Reshaping a minibinder against a HIT domain protein

The surface covered by this binder, on a HIT domain-containing protein from Alphaproteobacteria, consisted mostly of loops. It offered hydrophobic side chains, an accessible tyrosine and stretches of backbone open to hydrogen bonding.

Target sequence: MIEYDSNNIFLKIISNEIPSLKVYEDTNTIVIMDAYPEMPGHMLVIPKKKSRNIMDIGLEDLSKLILIVKKITESQIYVFGAAGCKIKHNCESSAGQVIFHTHFHVIPVFEKECEMSPELNTIEKQANAVIAYLMEN

The binder was a 68-residue miniprotein that met this surface with two helices.

Starting sequence: MAAAERFLDGWLRLQLAMFSDVAGEYKKQVPDFEKAGATGLAASAQEKKEYFEREYAEVEEKWKKLNQ

Nothing was measured in a lab: the structures were predicted, and each effect was judged from a computed assessment of the interface. Each step applied substitutions to the current lead, meaning the best binder so far, beginning with the starting design.

1. F7V was predicted to weaken binding. On the binder's first helix, F7 had rested against target L21 and E124, whereas valine reached only E124. The shorter side chain probably left the hydrophobic leucine uncovered.

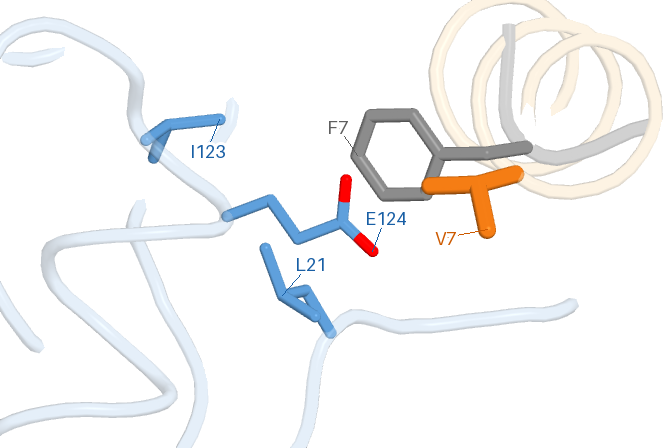
F7V near target L21, I123 and E124, with the old side chain in gray, the new one in orange and target residues in blue. Dashes in these pictures mark polar contacts in a single prediction; some don't hold up in repeat predictions, and the text doesn't count them.

2. L14I with Q29N scored far below the current lead. Binder L14 had touched target I13 and A35, while binder Q29 had met target S93. The variant could not be placed reliably, so the contacts did not reveal whether the altered branching or the shorter amide was responsible.

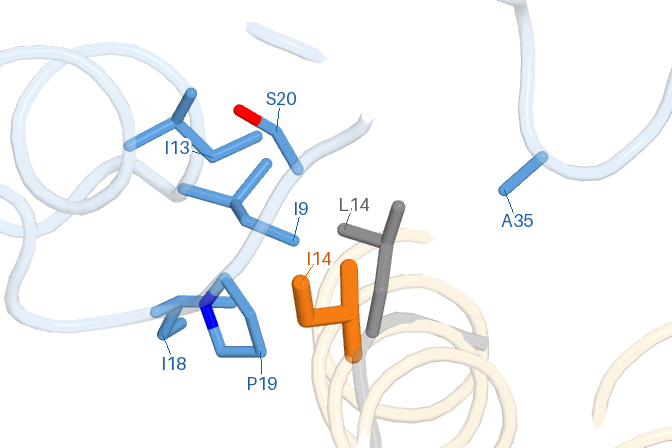
L14I, overlaid on the earlier design's pose, near target I13, I18, P19 and A35.

3. D21L with E25Y was predicted to bind far worse. Binder D21 had formed a hydrogen bond to the backbone of target I9, and binder E25 had lain against target V98 and F100. A leucine side chain cannot make that bond, but without a dependable model of the complex, the cause remained open.

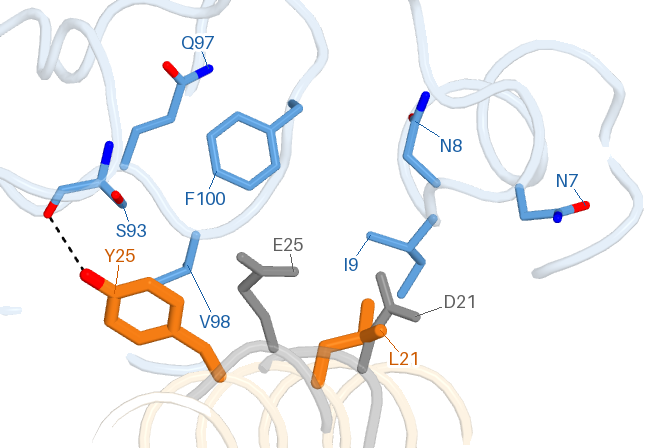
D21L and E25Y near target I9, V98 and F100.

4. L41H, on the second helix, scored about level with the current lead and was not kept. Leucine had touched target S94, while histidine found no lasting partner, suggesting that this contact contributed little.

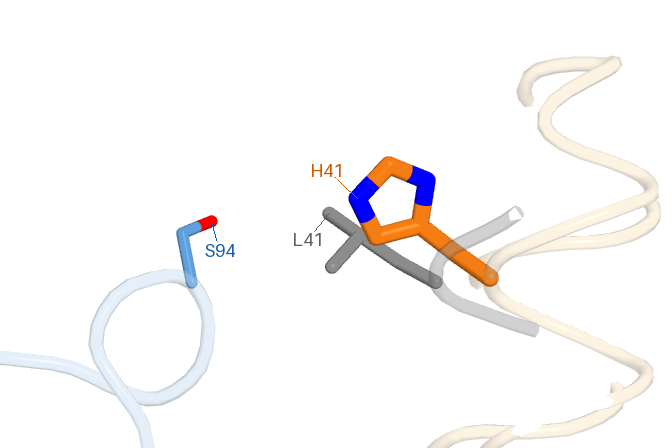
L41H beside target S94.

5. F19Y with E25W was predicted to impair binding severely. Binder F19 had leaned on target Y36, and binder E25 on target V98 and F100. Either the added hydroxyl or the bulky indole might have been hard to accommodate, though the variant's placement was too uncertain to tell.

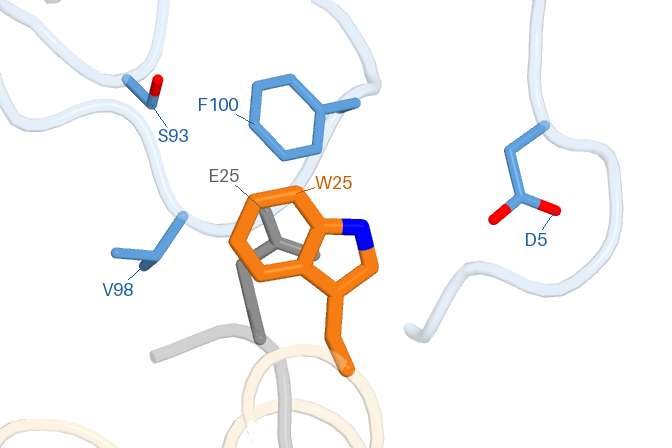
E25W near target S93, V98 and F100.

6. Q15N with Q29E was expected to give a much weaker binder. Binder Q15 had hydrogen-bonded to the backbone of target A35, and binder Q29 had touched target S93. No trustworthy arrangement emerged. Asparagine may have fallen short of the backbone, or glutamate's charge may have suited its surroundings poorly.

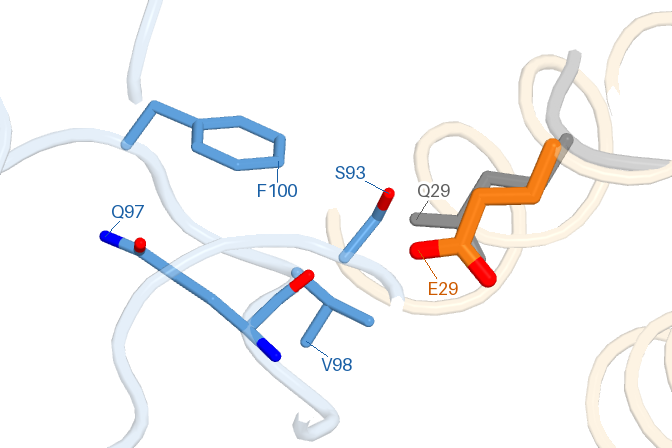
Q29E, overlaid on the earlier design's pose, near target S93, Q97, V98 and F100.

7. A17M left predicted binding essentially unchanged, so the starting design remained the current lead. Methionine touched target I18 just as alanine had, and the bond from binder D21 to the backbone of target I9 disappeared. The extra length brought no new partner.

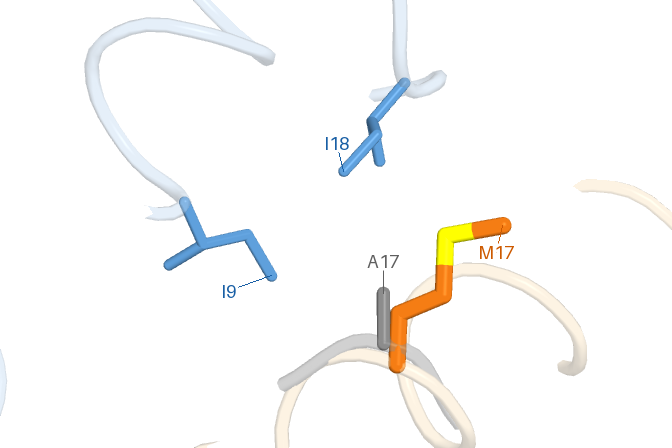
A17M beside target I9 and I18.

8. S44D with N67H was predicted to improve binding, and the pair was carried forward. Neither of these second-helix positions had a steady target contact before or after. Elsewhere, binder W11 gained a contact with target M33, and binder D21 lost its bond to the backbone of target I9. An indirect effect on the helices was possible, but the contacts did not clearly explain the gain.

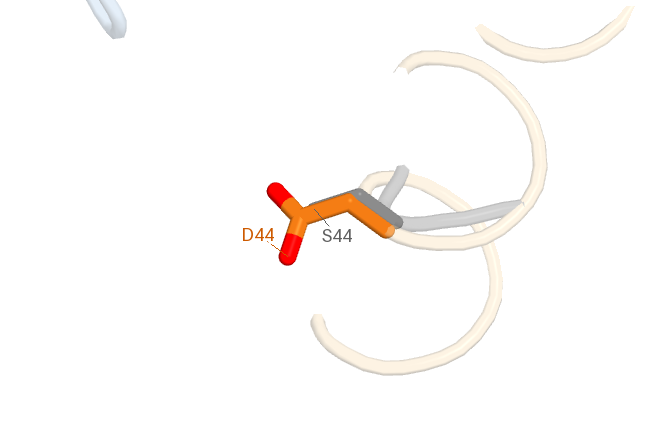
S44D, with no target residue near enough to be drawn.

9. F19L with E25F scored far below the new lead. The replaced residues had contacted target Y36 and the V98/F100 pair, respectively, and the variant had no reliable bound position. An aromatic residue at binder position 25 had again accompanied a large drop, although never as the only substitution.

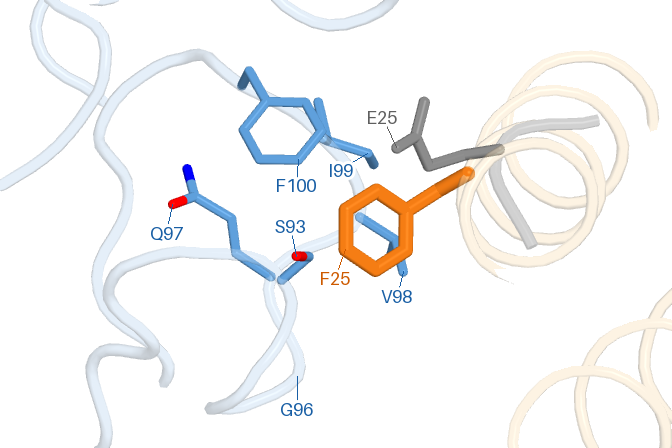
E25F, overlaid on the earlier design's pose, near target S93, V98, I99 and F100.

10. Y51F with F52L was predicted to bind better and became the current lead. Binder Y51 had both touched and hydrogen-bonded to target Y36, and phenylalanine kept the contact without the bond. Binder F52 had also touched that tyrosine, but leucine made no steady target contact. Meanwhile, binder D21 settled against target I9. The hydrogen bond appeared dispensable, although neither substitution could be credited alone.

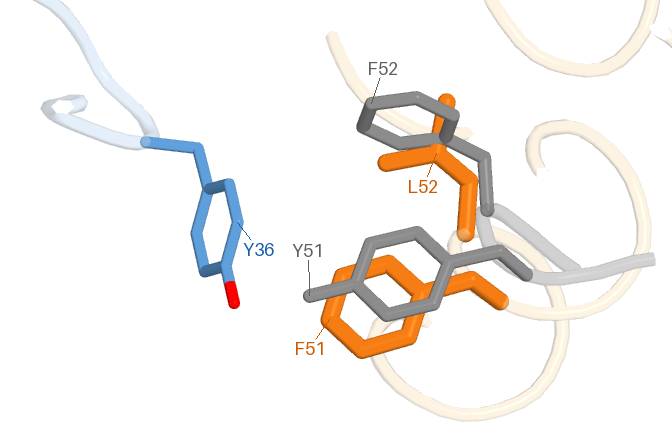
Y51F and F52L beside target Y36.

11. L14Y was predicted to strengthen binding and was kept. Leucine had touched target I13 and A35. Tyrosine retained both, extended to target P19, S20 and I32, and hydrogen-bonded to the backbone of target M33 and A35. The site probably suited a ring that could fill hydrophobic space while delivering a hydroxyl to polar backbone groups. Binder M18, F19 and E55 also gained contacts with target F10, A35 and Y36, respectively, suggesting a closer fit overall.

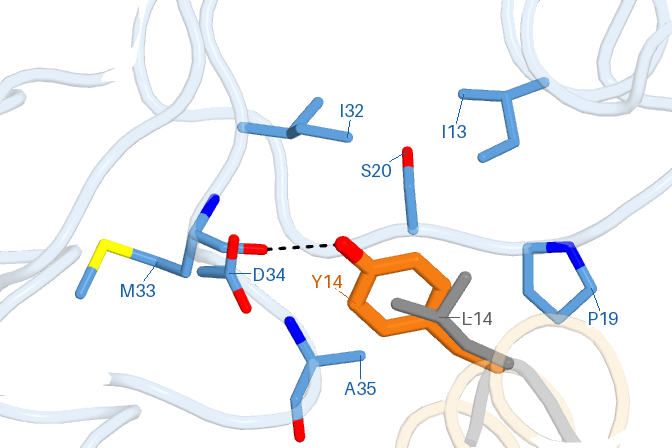
L14Y among target I13, P19, S20, I32, M33 and A35.

12. D21A scored about the same as the current lead and was not adopted. Alanine lay against target I9 as aspartate had, so the carboxylate seemed unnecessary in this design.

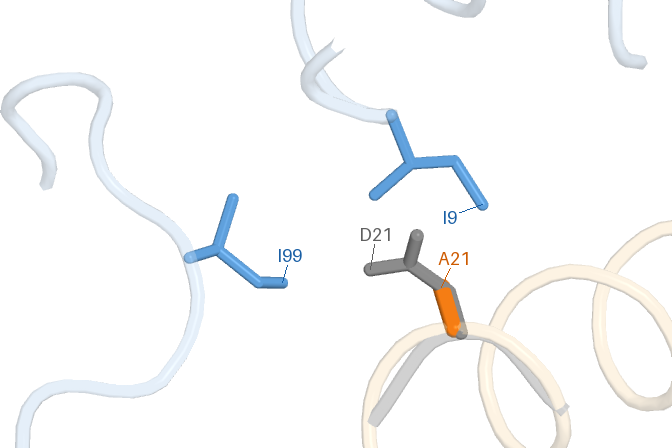
D21A beside target I9 and I99.

13. E25W with Y26W was expected to make a weaker binder. The tryptophans kept their predecessors' partners, target V98 and F100 for position 25 and target V98 for position 26. However, binder Q29 and F33 both lost touch with target S93, and Q29 lost the hydrogen bond it made to the backbone of target Q97 in the current lead. The added bulk may have held this end of the helix away from the loop.

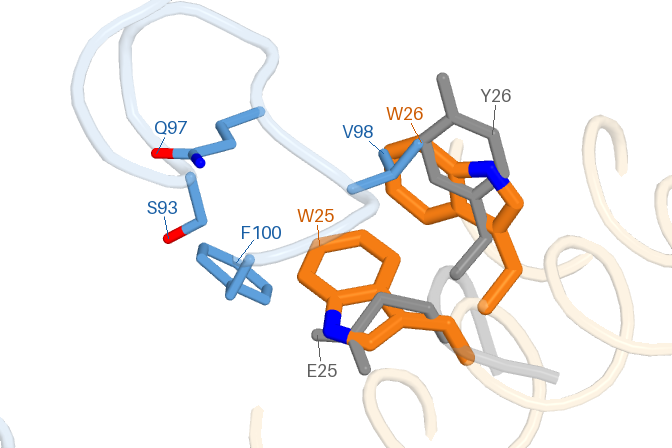
E25W and Y26W near target S93, Q97, V98 and F100.

14. F33T was predicted to bind worse. Phenylalanine had covered target S93 and S94, while threonine held no stable contact. Binder Q29 also lost target S93 and its bond to the Q97 backbone, and binder L41 lost target S94. The large ring probably helped seat its neighbours against this loop.

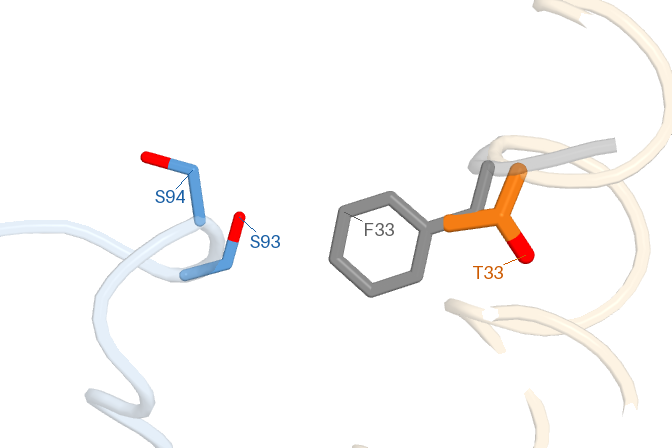
F33T beside target S93 and S94.

15. D21L with Q29H scored far below the current lead. Leucine preserved the contact with target I9, but histidine gave up target S93 and the Q97 backbone bond for a contact with target F100. Farther away, binder F7 gained target I123, while binder Y14 lost target I13, I32 and its bond to the A35 backbone. Such distant changes suggested a shift of the whole helix, which either substitution could have caused.

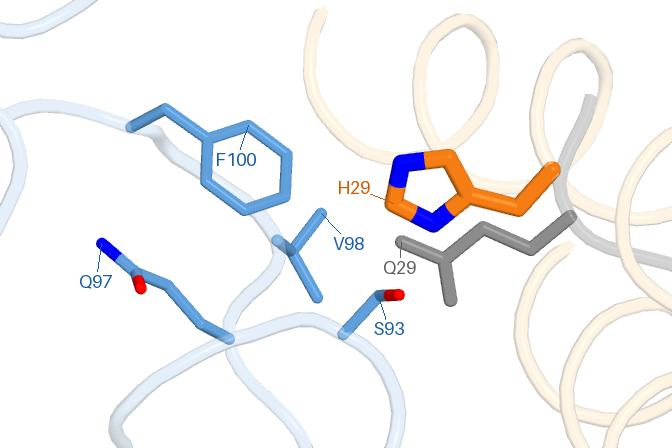
Q29H near target S93, Q97, V98 and F100.

16. F7R with H67N was predicted to bind about as well as the current lead, which stayed in place. Arginine lost phenylalanine's contact with target L21 but remained against target E124 and formed a salt bridge with it. That charge pairing may have supplied the compensation that valine lacked in step 1. Binder position 67 had no steady target contact with either side chain.

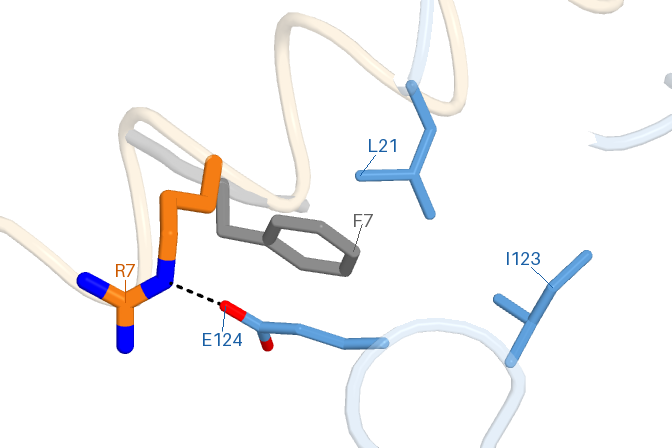
F7R near target L21, I123 and E124.

17. Y14L with E25D was predicted to weaken binding greatly. It removed the tyrosine that had bonded to the backbone of target M33 and A35, and shortened the side chain lying on target V98 and F100. The complex could not be modelled with confidence. Reversing step 11 probably explained part of the drop, but earlier leads had carried leucine there, so aspartate may have contributed too.

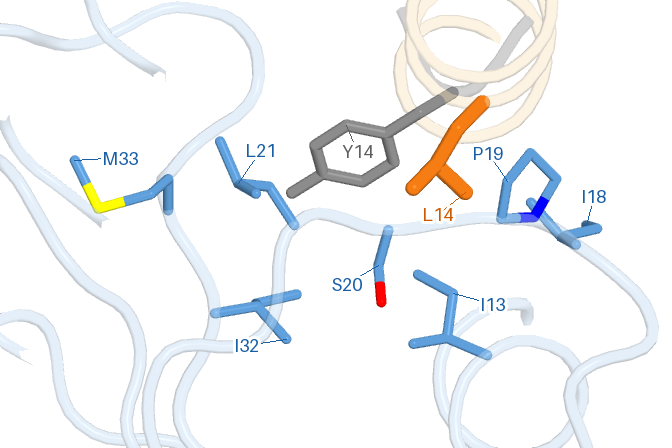
Y14L, overlaid on the earlier design's pose, near target I13, P19, S20, I32 and M33.

18. W11N with F33H was predicted to impair binding. Tryptophan had spanned target L21, A35 and I123, of which asparagine kept only L21. Histidine lost phenylalanine's hold on target S93 and S94, and binder Q29 and L41 lost the same contacts as in step 14. New contacts from binder F7 to target I123 and from binder Y14 to target L21 apparently did not make up for the smaller, more polar side chains.

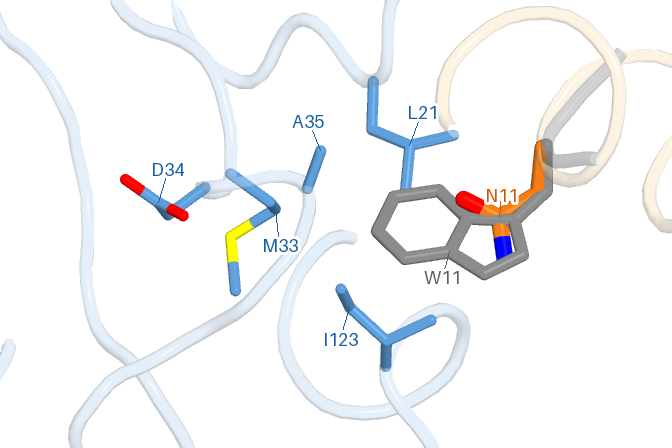
W11N near target L21, M33, A35 and I123.

The best design overall was the one from step 11. It carried S44D, N67H, Y51F, F52L and L14Y, had a confidently modelled interface, and was predicted to bind far better than the starting design.

Final sequence: MAAAERFLDGWLRYQLAMFSDVAGEYKKQVPDFEKAGATGLAADAQEKKEFLEREYAEVEEKWKKLHQ

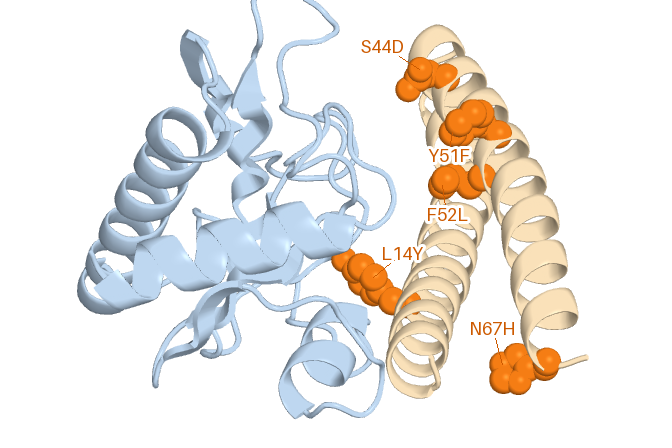
The whole final complex, with the target in pale blue, the binder in pale orange and side chains that differ from the start as orange spheres.

Against this target, the predictions favored a first helix that combined hydrophobic coverage with hydrogen bonds to the target's backbone. The clearest preference was for tyrosine at binder position 14, the only substitution to improve predicted binding on its own. Nearby, binder W11, Q15, M18 and F19 gathered around target A35, with Q15 bonding to its backbone, though none was varied alone. At binder position 7, the predictions accepted phenylalanine reaching target L21 or arginine pairing with target E124, and disfavored the shorter valine.

Along the target loop from S93 to F100, the predictions favored keeping binder E25, Y26, Q29 and F33. The evidence was most direct for phenylalanine at 33. Every variant with an aromatic residue or aspartate at 25, a replacement for glutamine at 29, or leucine at 21 scored lower, making these choices to avoid, with the caveat that each came with another substitution.

There was more freedom elsewhere in the binder: methionine at 17, alanine at 21 and histidine at 41 made little predicted difference. On the second helix, the predictions favored phenylalanine at 51, paired with leucine at 52, so that a nonpolar ring rested against target Y36.